Substitutions in a nanobody against a putative endonuclease

The target is a putative endonuclease from Bacteroidota.

Target sequence: MACYFYILRSARLDKFYVGHTCEDLEERIRKHLSNHSGFTAKSKDWELVYHEEFSDKGAAYFRERTVKAWKSKKKINDLINSIG

Starting nanobody, numbered sequentially along the chain: QVQLVESGGGLVQAGGSLRLSCAASGFTVSTSNLGWYRQAPGKQRELVAAIFSNGIIQYADFVKGRFTISRGNAKNTVYLQMNSLSVEDTAVYYCATLQEYPEGRSTKVYWGQGTQVTVSS

Co-folded model of the target and the binder:
Amino acid sequence: MACYFYILRSARLDKFYVGHTCEDLEERIRKHLSNHSGFTAKSKDWELVYHEEFSDKGAAYFRERTVKAWKSKKKINDLINSIG
Amino acid sequence: QVQLVESGGGLVQAGGSLRLSCAASGFTVSTSNLGWYRQAPGKQRELVAAIFSNGIIQYADFVKGRFTISRGNAKNTVYLQMNSLSVEDTAVYYCATLQEYPEGRSTKVYWGQGTQVTVSS
Repeated sequence: MACYFYILRSARLDKFYVGHTCEDLEERIRKHLSNHSGFTAKSKDWELVYHEEFSDKGAAYFRERTVKAWKSKKKINDLINSIG
Repeated sequence: QVQLVESGGGLVQAGGSLRLSCAASGFTVSTSNLGWYRQAPGKQRELVAAIFSNGIIQYADFVKGRFTISRGNAKNTVYLQMNSLSVEDTAVYYCATLQEYPEGRSTKVYWGQGTQVTVSS
């Protein structure tokens, strides 16, 4: 079973959304773009800008919580850009 | 070689306490991201507590102030003090560390072997 840590970016809001899923990643993003409530419902321009695959949900979640704990847009940008 | 070895599990009566230890080798605990996870029979492994490299601590909602994660930097060890235990806390508890390898877009989570905690009523 494939699980993912992922980062979405809204240029309009100048914000990141950090999440994890064990669903198909494309389908999960489609659900974000069709949401009527929650954080990602605030805009329709969310784009996938980064992801990592894991074989375990716990690992993907640990990665999500680690990145959220940075509390730093700069570190998120560095992560997205440091992997050419 | 990254290694994590848990200890301190066992059988305890409801309302009791246990302290779990996770001895780390191959990396430095004080500058790393570490967590405690648990897995009960038939359930998915779930986060209990995490302590991050920047000092931030996170607990799962079910902890409700009963558990405390801490680091013993001189002993390169992370701890989980568990108080007011209930039958629902019965699980195998795993220590984990997340290591980042930016080249190659590689992130790896290392798990210990687990230590059994059994809470009897």

Every structure and outcome here is a computed prediction, and none has been confirmed by experiment.

Round 1. We begin with T to E at position 107, in the nanobody's CDR3, and predicted affinity falls. The parent's threonine hydrogen bonds to the target's E52 and R63 and rests against that arginine. The variant cannot be placed reliably, perhaps because its new negative charge sits too near the target's E52.

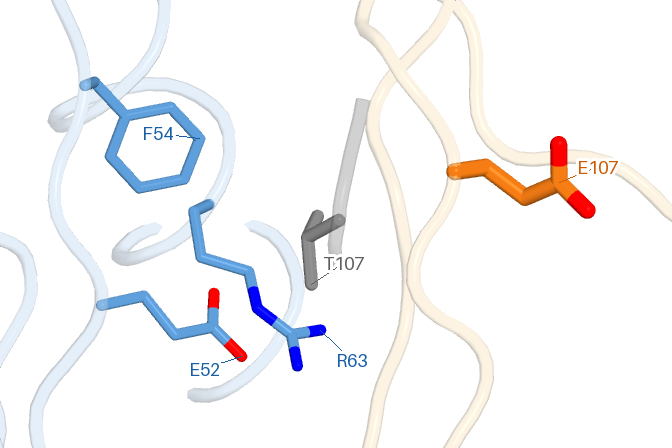
T to E at position 107, overlaid on the parent's pose, with the old side chain gray, the new one orange and target E52, F54 and R63 blue. The close-ups each come from a single predicted structure, whose polar contacts are dashed; the description keeps to bonds found in a majority of the models.

Round 2. E to D at position 100, also in CDR3, ranks worse. The glutamate forms a salt bridge with the target's R63, whereas aspartate yields no dependable pose. The charge is the same, so the likely problem is reach: aspartate is one carbon shorter.

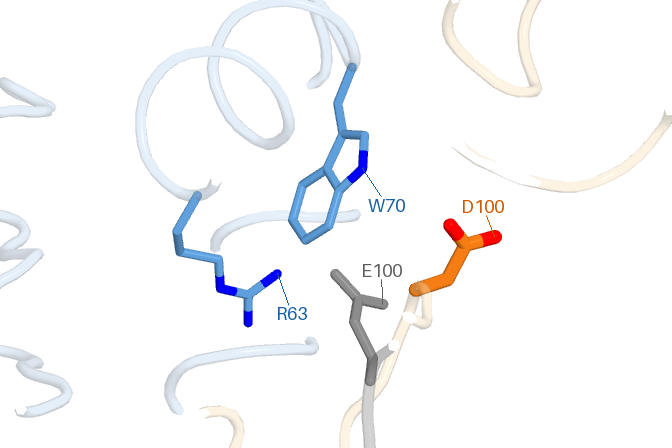
E to D at position 100, overlaid on the parent's pose near target R63 and W70.

Round 3. With T to A at position 107, predicted affinity rises. Alanine gives up the hydrogen bonds to the target's E52 and R63 but still lies against the arginine. Those bonds may not repay the cost of stripping water from threonine's hydroxyl. This variant becomes the parent.

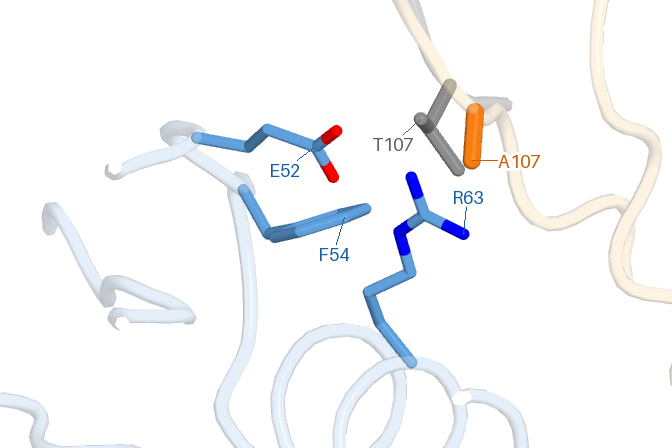
T to A at position 107, beside target E52, F54 and R63.

Round 4. L to K at position 98, in CDR3, is computed to be strongly unfavorable. Leucine nestles among the target's F62, R63 and T66, and with lysine the model finds no convincing arrangement. Burying a positive charge beside an arginine is probably a poor exchange for that nonpolar fit.

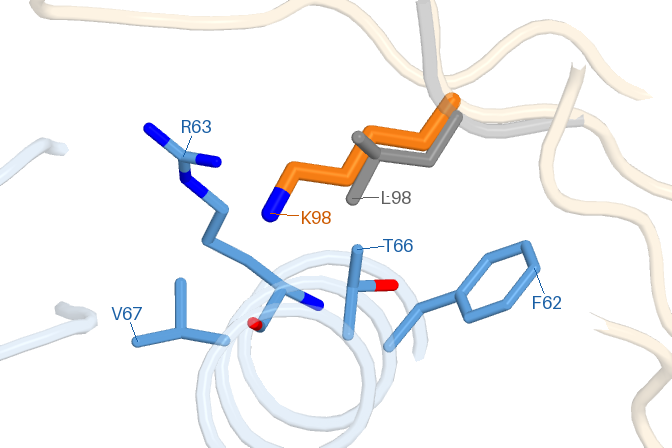
L to K at position 98, overlaid on the parent's pose near target F62, R63 and T66.

Round 5. A to G at position 107 ranks far worse. The methyl group that meets the target's R63 disappears, and the pose becomes uncertain. This position seems to suit a small side chain, which supplies some packing and may restrain the loop more than glycine can.

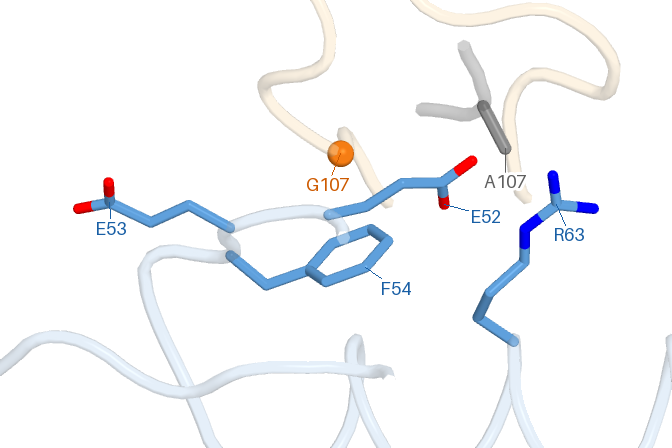
A to G at position 107, overlaid on the parent's pose near target E52, F54 and R63.

Round 6. In CDR2, I to N at position 56 makes the nanobody less likely to bind, by the model. Isoleucine leans on the target's A69 and K71, while the variant has no reliable placement. A polar amide presumably matches alanine's methyl and lysine's carbon chain less well.

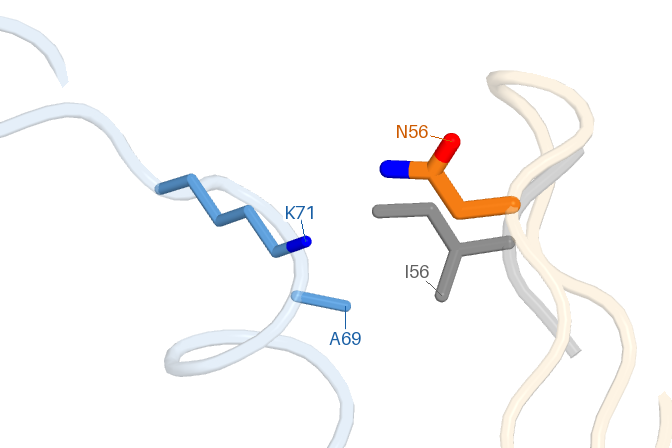
I to N at position 56, beside target A69 and K71.

Round 7. For S to G at position 106, in CDR3, predicted affinity is higher. Serine only grazes the target's E52, but glycine hydrogen bonds to it through the backbone. Glycine's flexibility may let the loop turn toward the carboxylate. We carry G106 forward alongside A107.

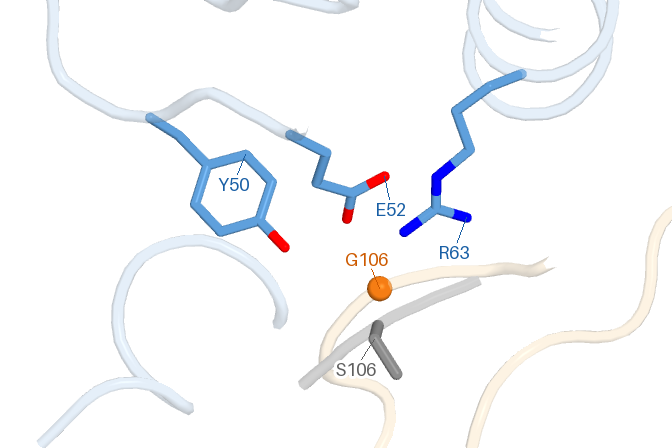
S to G at position 106, with target Y50, E52 and R63.

Round 8. After A to P at position 50, in CDR2, predicted affinity falls sharply. Either residue merely brushes the target's F62, but elsewhere the nanobody's I56 and Q58 lose their packing against the target's K71 and R65, respectively. Proline's rigid ring may distort the backbone that positions them.

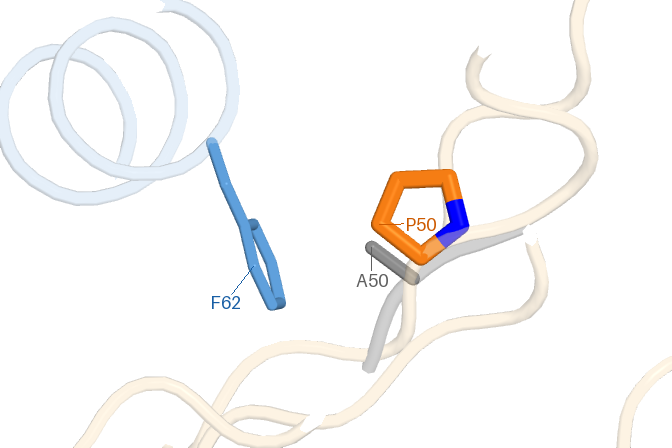
A to P at position 50, near target F62.

Round 9. Q to S at position 58, in CDR2, is computed to be unfavorable. Glutamine lies along the target's R65 and hydrogen bonds to it; serine, apparently too short, keeps no consistent contact. The nanobody's R105 also loses a hydrogen bond to the target's backbone at S82.

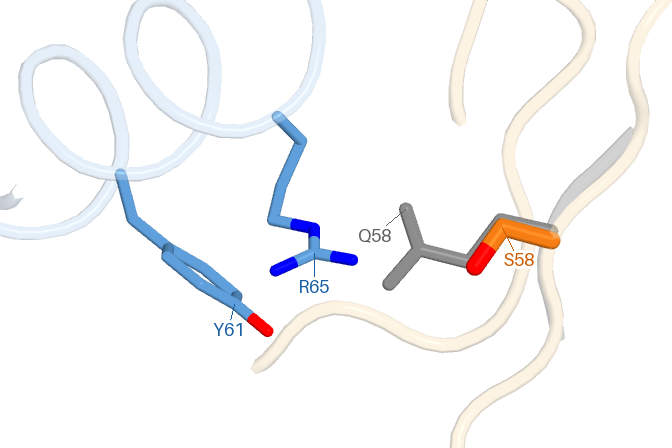
Q to S at position 58, with target Y61 and R65.

Round 10. R to S at position 105, in CDR3, leaves predicted affinity about level. Arginine rests on the target's S82 and I83 and hydrogen bonds to their backbone, whereas serine only skims that region. These contacts near the target's chain end appear to add little. The parent keeps arginine.

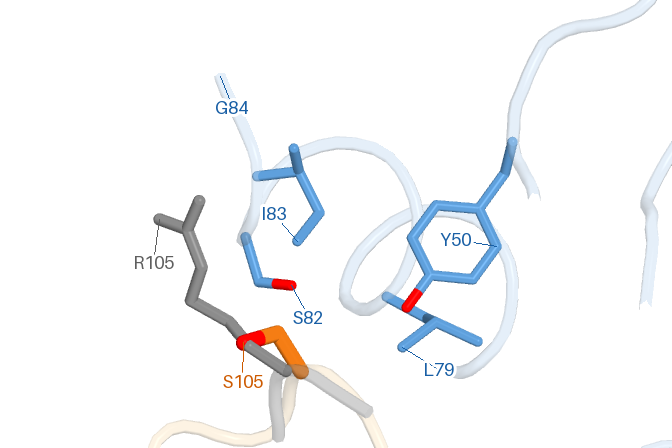
R to S at position 105, with target Y50, L79, S82, I83 and G84.

Round 11. With F to I at position 52, in CDR2, predicted affinity is much lower. The ring spans the target's F62, R65, T66 and A69, while isoleucine reaches only T66 and A69. The nanobody's N33 picks up packing on the target's F62 and T66, but its I56 lets go of target K71 and its R105 loses the bond to target S82. A broad aromatic face seems to cover this helix better.

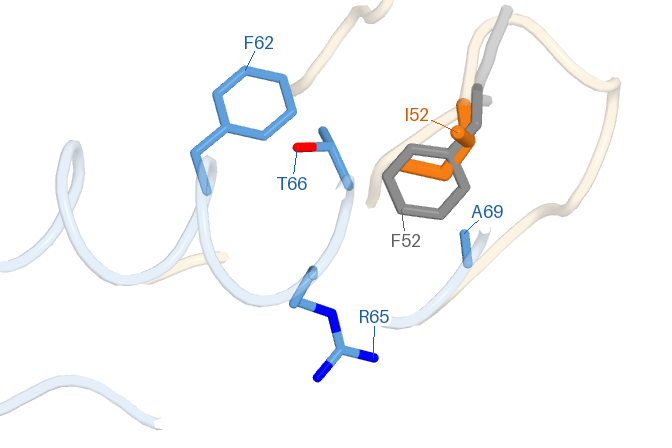
F to I at position 52, against target F62, R65, T66 and A69.

Round 12. L to T at position 98 ranks far below the parent. Leucine's fit against the target's F62, R63 and T66 gives way to an uncertain pose. Threonine is shorter and more polar, and probably leaves this space poorly filled.

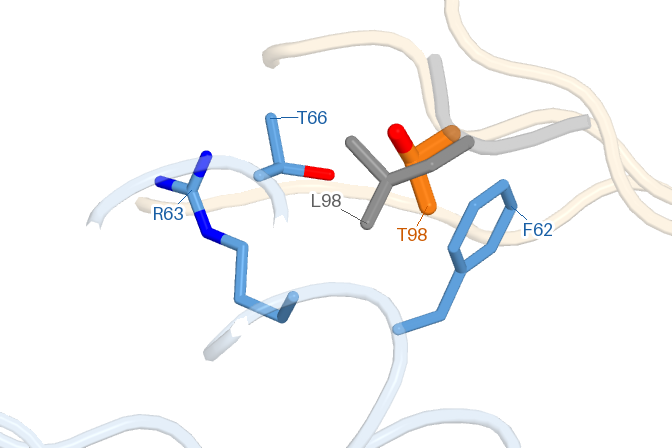
L to T at position 98, with target F62, R63 and T66.

Round 13. In CDR1, G to A at position 35 is computed to be favorable. Glycine hardly reaches the target's F62, but the added methyl presses against it, plausibly filling a small gap. The nanobody's N33 also gains contact with that ring, while its Y37 loses it and its R105 gives up the bond to target S82. A35 joins the parent.

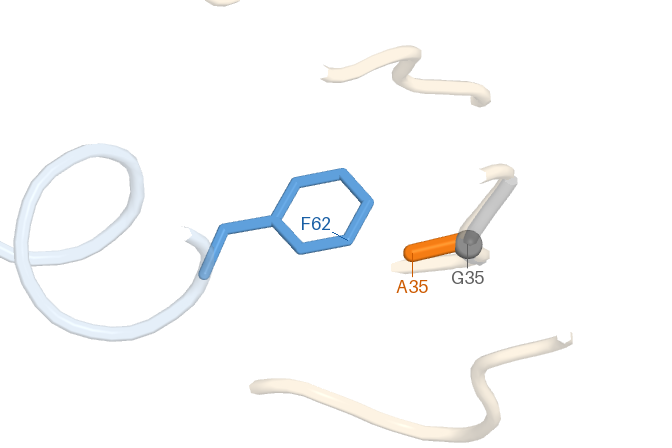
G to A at position 35, beside target F62.

Round 14. N to S at position 33, in CDR1, leaves the nanobody far less likely to bind, by the model. Both asparagine and serine sit against the target's F62, so the contacts do not explain the drop.

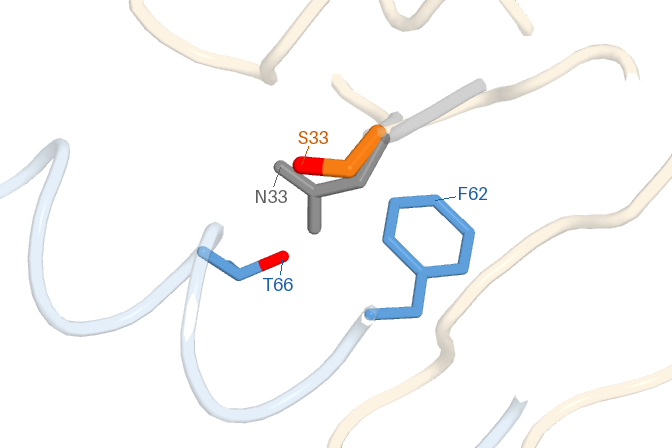
N to S at position 33, with target F62 and T66.

Round 15. On changing L to Y at position 98, predicted affinity falls steeply. Where leucine fits against the target's F62, R63 and T66, tyrosine gives no trustworthy pose. Its long, rigid, hydroxyl-tipped side chain may be hard to accommodate there.

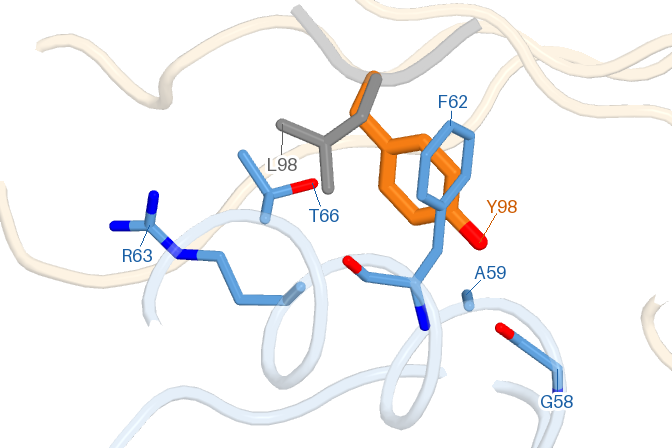
L to Y at position 98, overlaid on the parent's pose near target F62, R63 and T66.

Round 16. L to W at position 98 ranks much worse. The model cannot settle on a complex with tryptophan in leucine's place beside the target's F62, R63 and T66. Both residues are hydrophobic, which suggests that size and shape matter too.

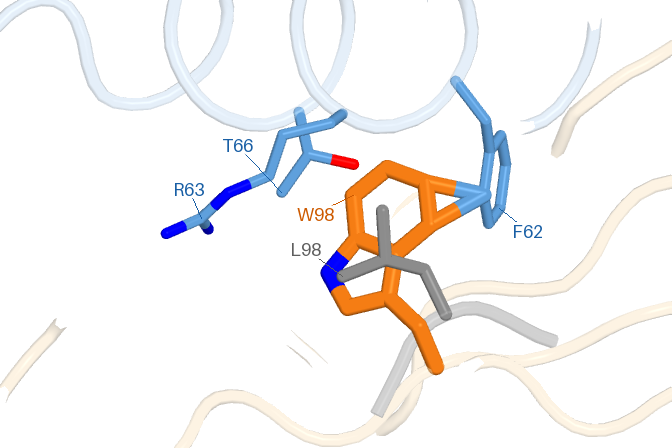
L to W at position 98, with target F62, R63 and T66.

Round 17. G to I at position 104, in CDR3, is computed to be roughly neutral. Glycine has only glancing contact with the target's Y50, R63 and L79, and isoleucine has none that persists. The nanobody's G106 loses its bond to target E52, so that bond alone may not explain round 7. The parent is unchanged.

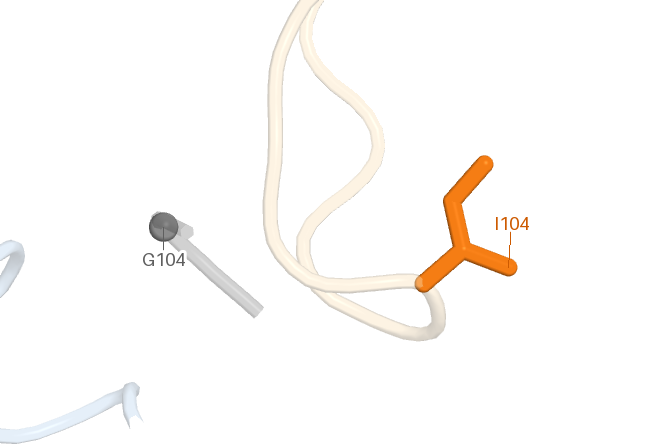
G to I at position 104, with the parent overlaid on the variant's pose and no target residue close enough to draw.

Round 18. G to S at position 104 ranks about the same as the parent. Serine just brushes the target's G84, and the nanobody's Y37 regains contact with target F62. This position looks peripheral and tolerant, and glycine stays.

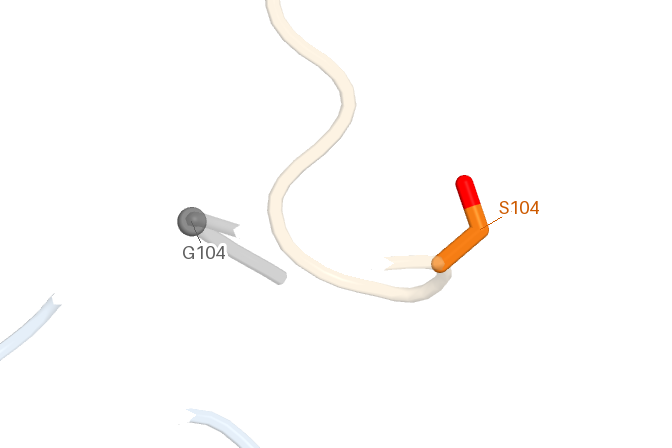
G to S at position 104, with the parent overlaid on the variant's pose and no target residue within drawing range.

Round 19. For L to G at position 98, predicted affinity is far lower. Leucine's packing on the target's F62, R63 and T66 is lost, and the nanobody adopts a different pose, with glycine faintly touching target G58, A59 and F62. Leucine therefore seems to help set the orientation of the whole binder.

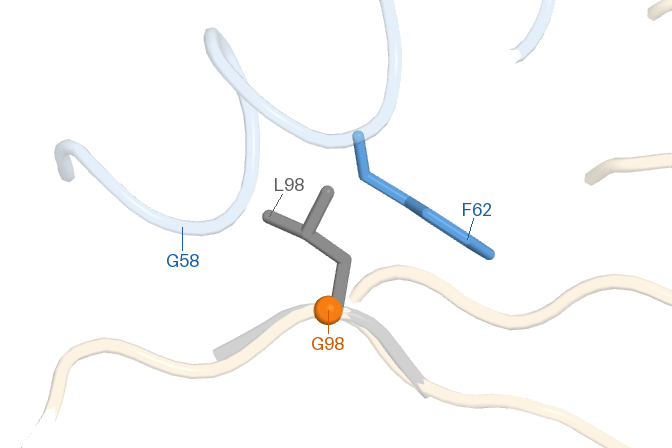
L to G at position 98, with the parent overlaid on the variant's pose near target G58 and F62.

The best design overall comes from round 13 and combines G to A at position 35, S to G at position 106 and T to A at position 107. It ranks far better than the start, and its interface is predicted with moderate confidence.

Final sequence: QVQLVESGGGLVQAGGSLRLSCAASGFTVSTSNLAWYRQAPGKQRELVAAIFSNGIIQYADFVKGRFTISRGNAKNTVYLQMNSLSVEDTAVYYCATLQEYPEGRGAKVYWGQGTQVTVSS

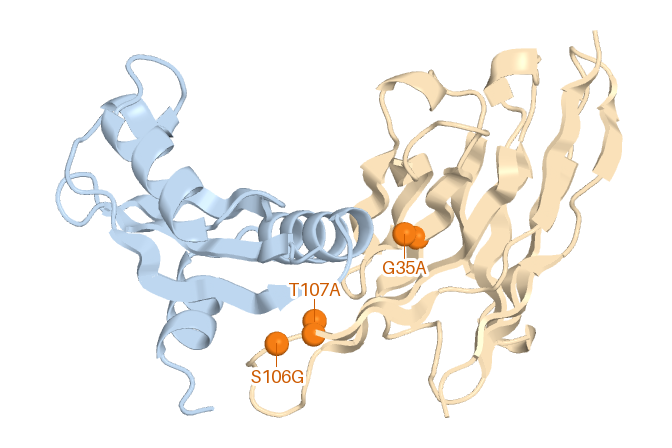
The final complex, with the target pale blue, the nanobody pale orange and the side chains that differ from the start as orange spheres.

So what does this target want? The predictions favor close packing along its helix, especially around F62. On the nanobody, that means leucine at 98, an aromatic ring at 52, alanine at 35 and asparagine at 33. Around the target's R63 and E52, they favor a CDR3 with glutamate's reach at 100, glycine at 106 and a simple methyl at 107. In CDR2, nonpolar I56 suits the target's A69 and K71, and the long, polar Q58 suits its R65. The nanobody's framework residues Y37, L47 and W111 also make contact, though no round tests them.

The predictions disfavor charged, smaller or aromatic replacements at nanobody position 98, proline at 50, a polar residue at 56, smaller side chains at 33, 52, 58 or 100, and either glutamate or glycine at 107. Positions 104 and 105 tolerate the substitutions tried. Across this series, a snug fit appears to be a better guide to predicted affinity than hydrogen bonding alone.